# A nanobody against a bacterial DUF3221 domain: substitutions along the interface

Target, a DUF3221 domain-containing protein from Bacteria: TKTEQIEGYIIKVEENGILVADDITSDKYEAIKDKSISELTEEGISLVYFSNDDISNIRVGNKLEIWFVGNIAASYPGQARAIKIEVIE

Binder, the starting nanobody: QVQLQESGGGLVQAGGSLRLSCAASGTTVSDNNVGWYRQAPGKEREFVATIFTGGMTFYADSVKGRFTISRDNAKNTVYLQMNSLKPEDTAVYYCAVYELSRGYSEYWGQGTQVTVSS

Co-folded model of the target and the binder:
């Protein structure tokens, strides 16, 4: 099974998962960080929910590098299981 | 094998309420992300609501404030409480389970009809 990687900004955090805005710049993140989920969707921001058991040191606004196995599911939001998450900001 | 059975649909007057159920077998709703989608005649299927394994919920703007997704782990069932129903909510409602433990698997129910009369 192939491992894939993306970069993105955290929009929301919960105990076993994070909602990430995929492939956006820091300037774009600052412009959209306070918008509702439906506003983000209307602007075409790619949102992906990543499930993972170890996200205790991650905060909204962090820029992340995320590795996952397989493809991001074609759901709304997209979703995948992360196997590794690193903060890179 | 994964099976999803929706129930709770029917005919209701505008302003009324319905609660849809999605009973799952062959998978566990608390271990997976579960969503509700709907499709009206002549339209593409659209997202309604999702509940993620950690409990985060996500709603389409058109239903936010009126619909609530929840789950009952003991019954292995996910619910969609639909309040303040409008004729525009008329559609077949489907539940979907996304199993991500070994890549990607997507399972859908057969759907339940909701018809909201004015």

Residues are numbered sequentially along each chain as shown, not by an antibody scheme. All structures and binding effects described here are predicted by computation; none has been measured.

The site on the target combines strand residues (Lys12 to Glu14, Leu19, Tyr49, Ser51, Val69, Gln79 to Arg81) with the loops around Asn16, Asn52 and Gly70 to Pro77, and a helix edge at Ile37, Ser38 and Glu42. In the starting model, the binder's CDR2 lies along Glu14, Tyr49 and Pro77, with Phe58 reaching Leu19, Ile37 and Tyr76. CDR3 covers Ala73, Ser75, Gln79 and Ala80, and Asn33 of CDR1 hydrogen-bonds to Gln79. Each design below changes the parent sequence, meaning the best design so far.

## CDR2 beside Glu14 and Tyr49

The first design is G54D. Binder Gly54 sits in CDR2, where its backbone hydrogen-bonds to target Glu14. The substitution is predicted to weaken binding, and the parent sequence stays. The model gives no dependable placement for Asp54. Glycine leaves room here, so the likely problem is added bulk, with a negative charge close to Glu14.

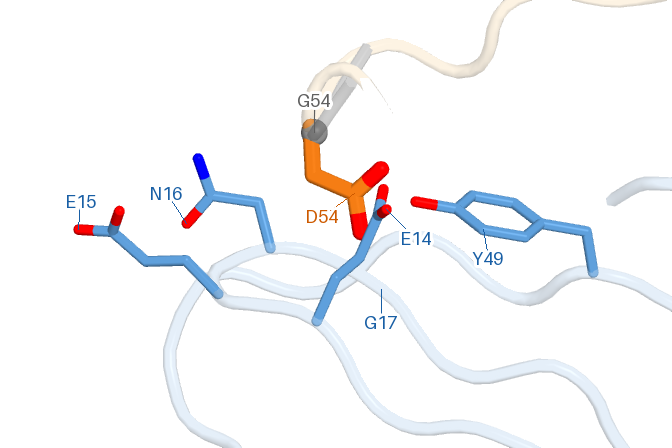
G54D laid onto the earlier design's pose, old side chain gray and new one orange, with target Glu14, Asn16 and Tyr49 among the residues in blue. In every panel, a dashed line is a polar contact in that particular model; the discussion ignores those that don't recur across predictions.

M56Q is next, made on the same starting sequence. Met56 packs on target Lys12, Glu14 and Tyr49, and its backbone hydrogen-bonds to Glu14. Glutamine scores below the parent sequence, which is kept. No trustworthy bound arrangement emerges, so the new contacts are unknown. Perhaps a polar amide replaces the greasy methionine side chain poorly against Tyr49.

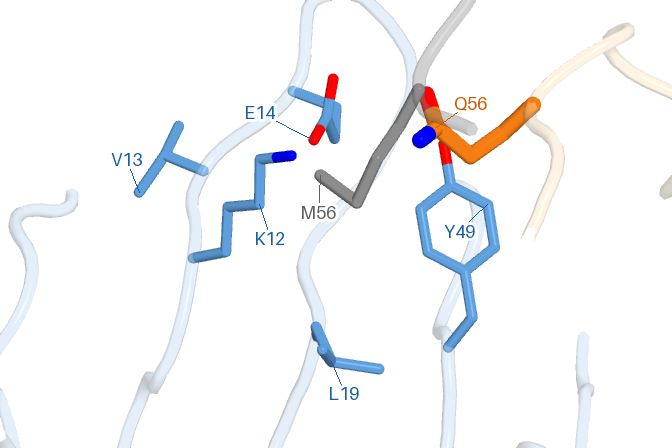
M56Q beside target Lys12, Glu14, Leu19 and Tyr49.

F52W enlarges an aromatic side chain. Phe52 packs on target Tyr49 and Pro77. The tryptophan version comes out behind in the prediction, leaving the parent sequence unchanged. Its contacts cannot be read with any certainty; the larger ring system may simply be too big for the space beside these two residues.

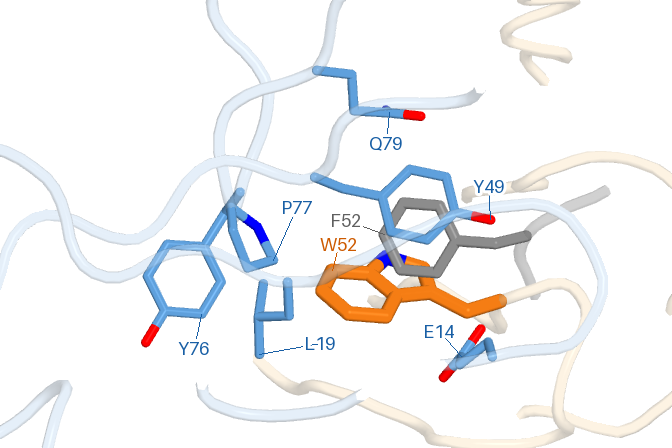
F52W beside target Tyr49, Pro77 and Gln79.

## CDR3 over Ala73, Ser75 and Gln79

Y98R moves to CDR3, where Tyr98 packs on target Ser75 and Gln79. Predicted affinity is lower with arginine, and the parent sequence carries on. The position of Arg98 is not resolved. One plausible cause is the loss of an aromatic surface in exchange for a charge that has no acidic partner among the residues Tyr98 touched.

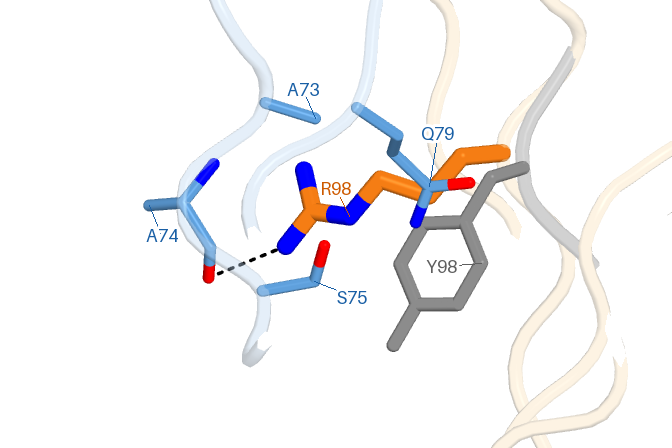
Y98R beside target Ala73, Ser75 and Gln79.

N33H/M56N/Y104G changes three loops together. Asn33 hydrogen-bonds to and packs on target Gln79, Met56 covers Lys12, Glu14 and Tyr49, and Tyr104 packs on Ala73. The combination is predicted to be damaging and is not adopted. With no reliable view of the new interface, blame cannot be divided among the three, although Y104G does remove an entire aromatic side chain.

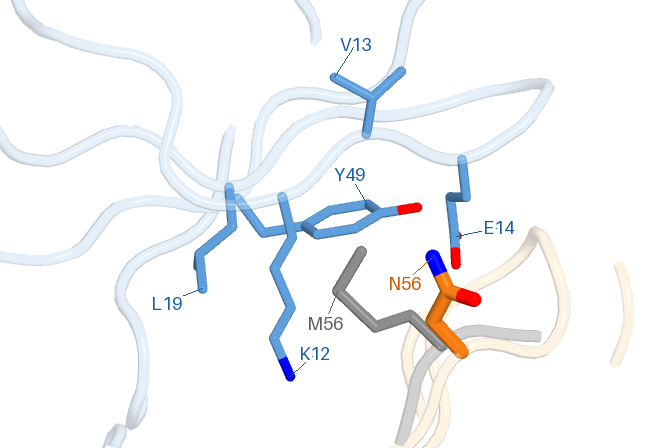
M56N, one of three substitutions in this design, laid onto the earlier design's pose beside target Lys12, Glu14 and Tyr49.

Y104F takes only the hydroxyl from Tyr104, which packs on target Ala73. This is predicted to be tolerated: it scores level with the parent sequence, which is retained. Phe104 still packs on Ala73, while binder Tyr37 loses its hydrogen bond to the backbone of Tyr76. The hydroxyl had no listed contact of its own, which probably explains why removing it matters so little.

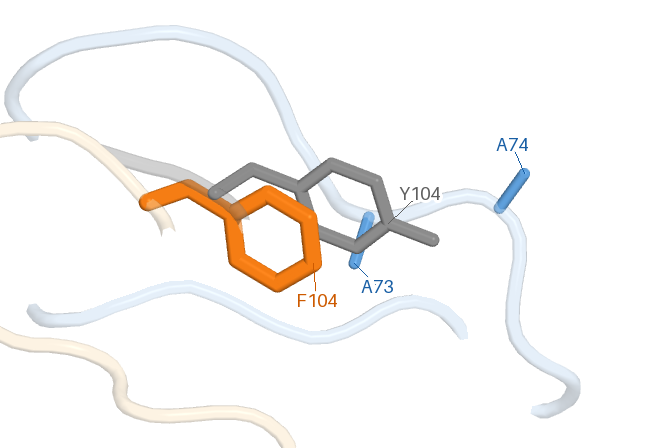
Y104F beside target Ala73 and Ala74.

## CDR2 from Asn16 to the Tyr76 pocket

T53R concerns a CDR2 residue that makes only slight contact with target Glu14 and Tyr49. Arginine is predicted to strengthen binding, and T53R joins the parent sequence. Arg53 hydrogen-bonds to the backbone of target Asn16, packs on that residue and forms a salt bridge with target Asp53. Tyr37 again loses its bond to the Tyr76 backbone. The gain plausibly comes from a long, positive side chain finding an acidic partner that threonine could not engage.

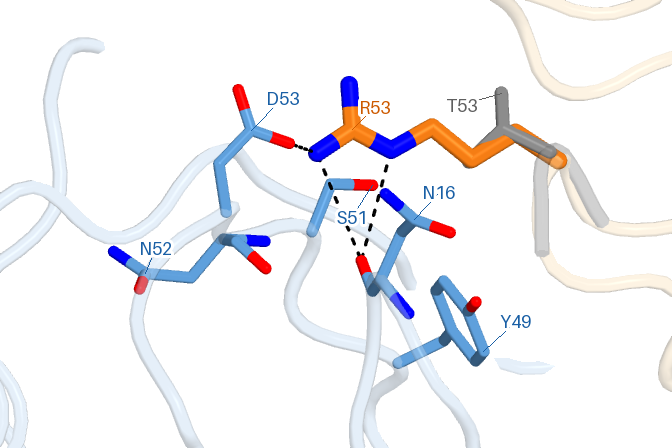
T53R beside target Asn16, Tyr49 and Asp53.

F58Y, on the Arg53 background, adds a hydroxyl to a ring that packs on target Ile37, Tyr76 and Pro77. It scores below the parent sequence, and Phe58 remains. The model does not settle on a clear pose for Tyr58. A polar group may be unwelcome in such a largely hydrophobic pocket.

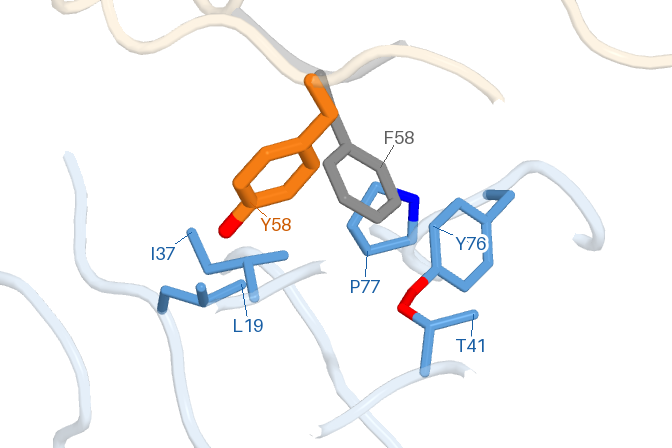
F58Y beside target Leu19, Ile37, Tyr76 and Pro77.

## The CDR3 tip, from Asn71 to Val69

Y104W returns to the residue that packs on target Ala73. Predicted affinity is far higher, and Trp104 is carried forward. The new side chain keeps Ala73 and adds a hydrogen bond to the backbone of Asn71. Elsewhere, Asn33 gains a hydrogen bond to Ser51, and the backbone of binder Ser101 gains one to Arg81. A larger aromatic surface that can also hydrogen-bond seems to suit this loop.

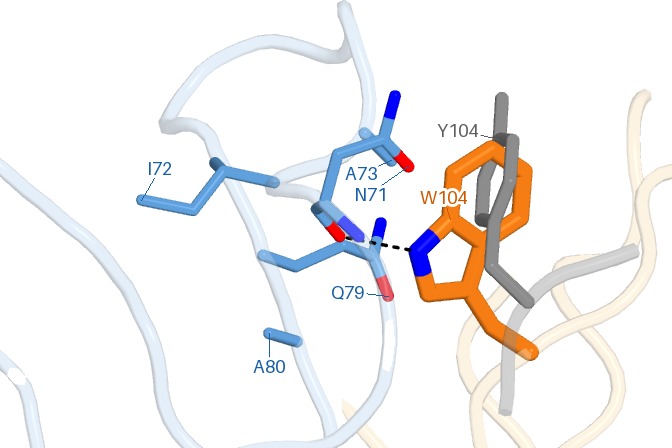
Y104W beside target Asn71, Ile72 and Ala73.

N33S/G54D/L100W starts from that tryptophan-bearing parent. Asn33 hydrogen-bonds to target Ser51 and Gln79 and packs on Gln79, the Gly54 backbone bonds to Glu14, and Leu100 packs on Ser51. The triple design falls far behind in the prediction and is dropped. Its interface cannot be modelled with assurance. G54D was also unfavorable alone in the starting sequence, so it may contribute, but the shares of the other two are unknown.

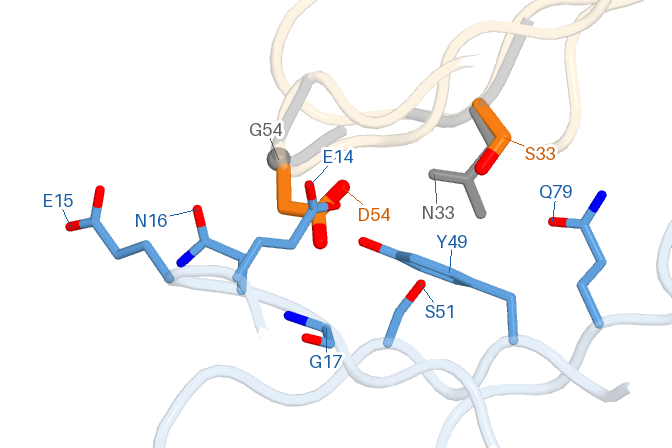
N33S and G54D laid onto the earlier design's pose beside target Glu14, Ser51 and Gln79.

G103F puts a large ring where Gly103 only grazes target Val69 and Arg81. It is predicted to weaken binding greatly, so glycine stays. Yet Phe103 does pack on Val69, and no listed contact is lost. The contacts therefore do not explain the result.

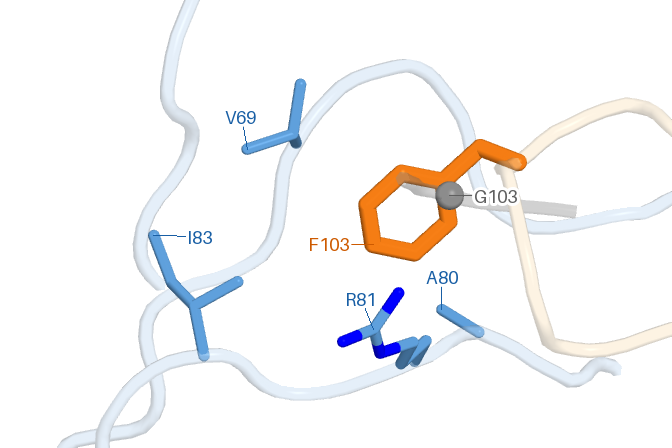
G103F beside target Val69, Ala80 and Arg81.

R102G removes a long, charged side chain that packs on target Val69. The design ranks about even with the parent sequence, which is left as it is. The backbone of Gly102 now hydrogen-bonds to target Arg81, while the backbone of Ser101 gives up its own bond to Arg81. One contact appears to stand in for another.

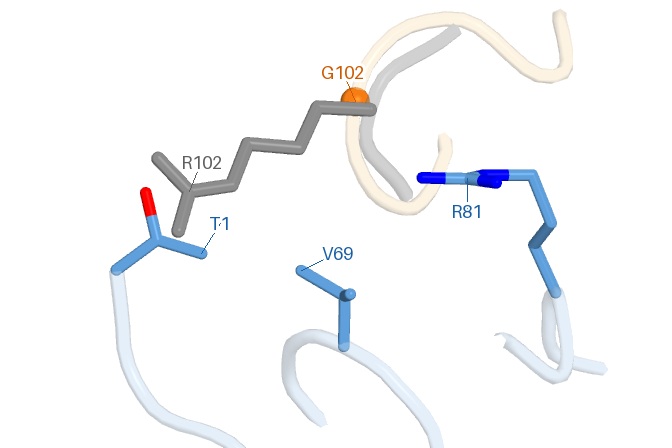
R102G beside target Thr1, Val69 and Arg81.

F52M/R102P/G103F joins CDR2 and CDR3 changes. Phe52 packs on target Tyr49, Pro77 and Gln79, Arg102 packs on Val69, and Gly103 lies near Val69 and Arg81. The trio is predicted to be advantageous, and all three substitutions enter the parent sequence. Met52 keeps Tyr49 and Pro77, Pro102 has only a light touch on Arg81, and Phe103 packs on Val69 and Gly70. Tyr37 regains its bond to the Tyr76 backbone, the Gly55 backbone bonds to Glu14, and Leu100 shifts from Ser51 to Gln79. Asn33 loses its bond to Ser51 and its packing on Gln79. Since G103F alone did badly, its effect seems to depend on its companions, but no design shows which one matters.

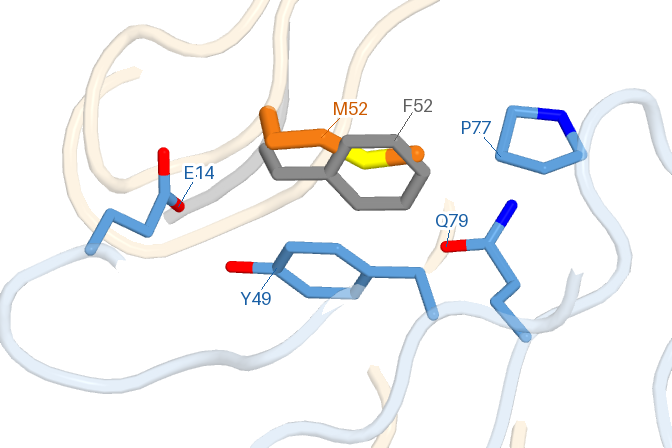
F52M, one of three substitutions in this design, beside target Glu14, Tyr49, Pro77 and Gln79.

## The center of the interface and its edges

L100I exchanges two hydrophobic side chains of equal size but different branching. Leu100 packs on target Gln79 and Ala80. Isoleucine comes out far behind, and leucine is kept. Ile100 packs on Ser51 and Arg81 instead; Tyr37 and the Gly55 backbone lose their hydrogen bonds, and Phe103 trades Gly70 for Thr1. Asn33 does gain packing on Gln79. The different side-chain shape probably fits less well here.

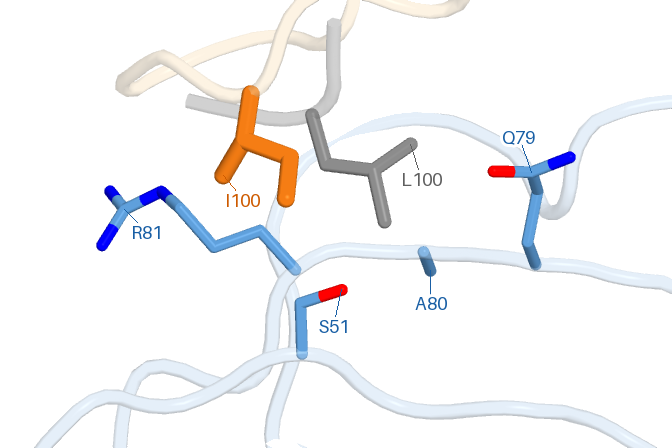
L100I beside target Ser51, Gln79, Ala80 and Arg81.

N33Q/T50L/F58V alters three contact residues. Asn33 hydrogen-bonds to target Gln79, the Thr50 side chain to the backbone of Tyr76, and Phe58 packs on Leu19, Ile37, Tyr76 and Pro77. The set is predicted to be severely damaging and is set aside. No firm pose is available. Leucine's side chain cannot hydrogen-bond as threonine's does, which may be part of the cost, but the three effects are not separated.

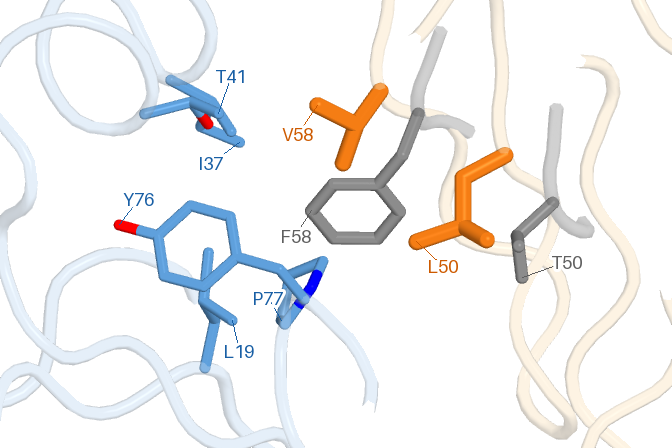
T50L and F58V beside target Leu19, Ile37, Tyr76 and Pro77.

R53Y/Y98E/P102K tests two established contacts and a peripheral site. Arg53 binds target Asn16 and Asp53, Tyr98 packs on Ala73, Ser75 and Gln79, and Pro102 lies near Arg81. Predicted affinity drops sharply, and the parent sequence is unchanged. The new side chains cannot be placed reliably. Tyrosine cannot replace arginine's salt bridge, a reasonable partial explanation, though the other two changes may matter as much.

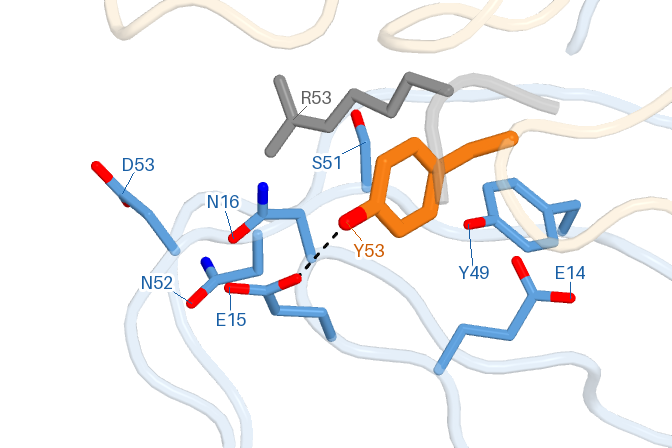
R53Y, one of three substitutions in this design, beside target Asn16, Tyr49 and Asp53.

G54T revisits the glycine whose backbone hydrogen-bonds to target Glu14. The design scores far below the parent sequence, and Gly54 stays. Thr54 packs on Glu14, but the backbone bonds from positions 54 and 55 both vanish, as do Arg53's salt bridge and Tyr37's bond to Tyr76. Arg53 bonds to Tyr49 instead, and Asn33 packs on Gln79. Even a small, uncharged side chain seems to disturb this tight stretch.

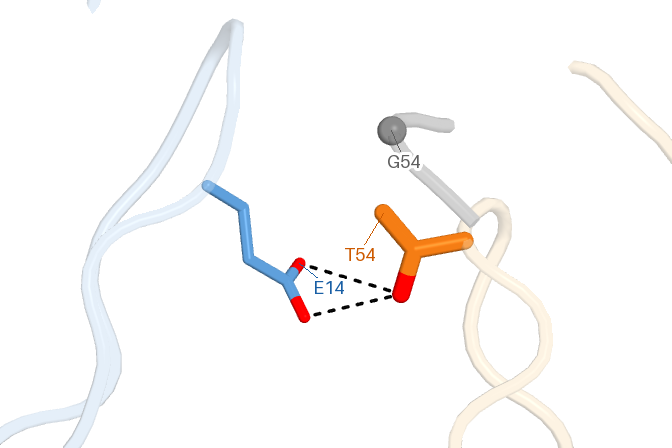
G54T beside target Glu14.

W104Q replaces the tryptophan that hydrogen-bonds to both the backbone and side chain of target Asn71 and packs on Asn71, Ile72 and Ala73. It is predicted to weaken binding greatly, so Trp104 remains. Gln104 keeps the bond to the Asn71 backbone but none of the packing, and Phe103 loses Val69 and Gly70. New contacts from Asn33 to Gln79 and from the Leu100 backbone to Arg81 do not compensate. Lost aromatic surface is the likeliest cause.

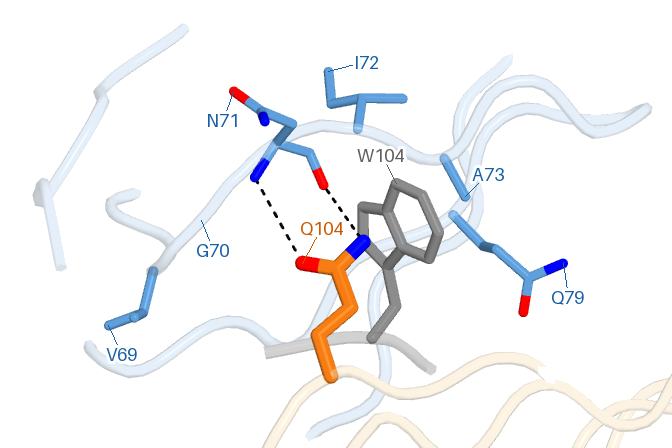
W104Q beside target Val69, Asn71, Ile72 and Ala73.

G55S/F58V/Y98I combines two CDR2 changes with one in CDR3. The Gly55 backbone hydrogen-bonds to target Glu14, Phe58 fills the space among Leu19, Ile37, Tyr76 and Pro77, and Tyr98 packs on Ala73, Ser75 and Gln79. The design lands far behind the parent sequence and is not carried forward. Ser55 loses the backbone bond, Val58 no longer reaches Leu19, and Ile98 no longer reaches Ala73, while Asn33 packs on Tyr49 and Gln79. Reduced aromatic packing may contribute, but the changes came together.

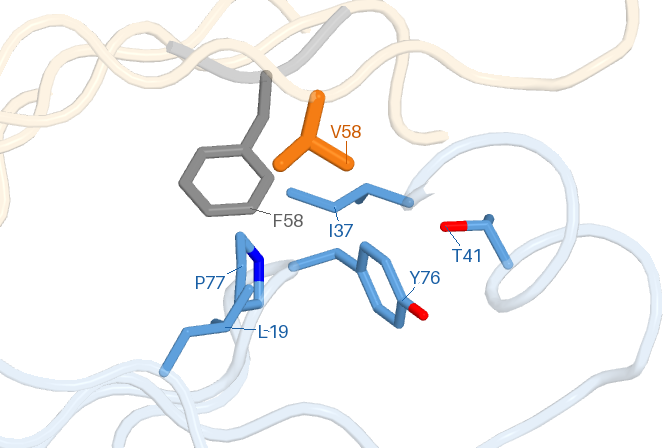
F58V, one of three substitutions in this design, beside target Leu19, Ile37, Tyr76 and Pro77.

## The complete interface

The best design overall carries F52M/T53R/R102P/G103F/Y104W and is predicted to bind far more strongly than the starting nanobody.

Final binder: QVQLQESGGGLVQAGGSLRLSCAASGTTVSDNNVGWYRQAPGKEREFVATIMRGGMTFYADSVKGRFTISRDNAKNTVYLQMNSLKPEDTAVYYCAVYELSPFWSEYWGQGTQVTVSS

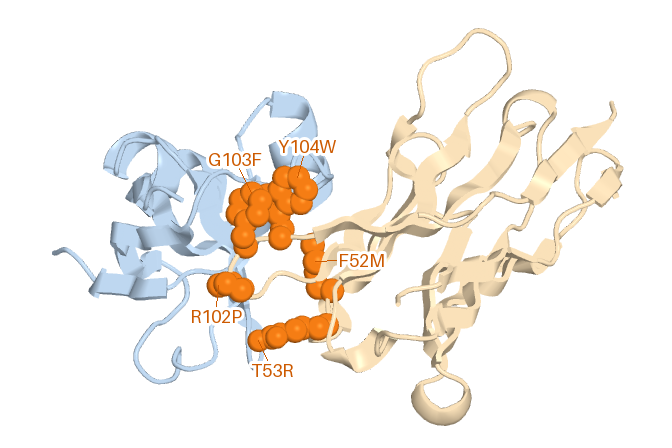
The whole final complex, target pale blue and binder pale orange, with the side chains that differ from the start as orange spheres.

## What this target wants from a binder

The predictions favor a large aromatic residue at binder position 104, over target Asn71 to Ala73. Tryptophan does best, tyrosine and phenylalanine are equivalent in the starting sequence, and glutamine is poor. At position 53, they favor arginine, which can pair with target Asp53; the tyrosine alternative was tried only alongside other changes.

Position 54 should stay glycine, since both aspartate and threonine do badly on their own. Position 58 favors phenylalanine in its hydrophobic pocket: an added hydroxyl hurts, and valine appears only in losing combinations. Leucine suits position 100 better than isoleucine, and methionine at 56 outperforms glutamine. At position 98, tyrosine is preferred to arginine, with glutamate and isoleucine less clearly judged because they came in groups.

Other positions call for more caution. Tryptophan at 52 is unfavorable, while methionine there is accepted together with R102P and G103F. Phenylalanine at 103 is harmful alone but part of an improved trio, so it should not be treated as a portable gain. Asn33, Thr50 and Gly55 make useful-looking contacts, but were changed only in groups. Tyr37's hydrogen bond comes and goes even among good designs, so it is a weak guide by itself.

What to avoid, as far as the predictions go, is bulk at Gly54, polar groups in the Phe58 pocket and loss of aromatic surface over Ala73.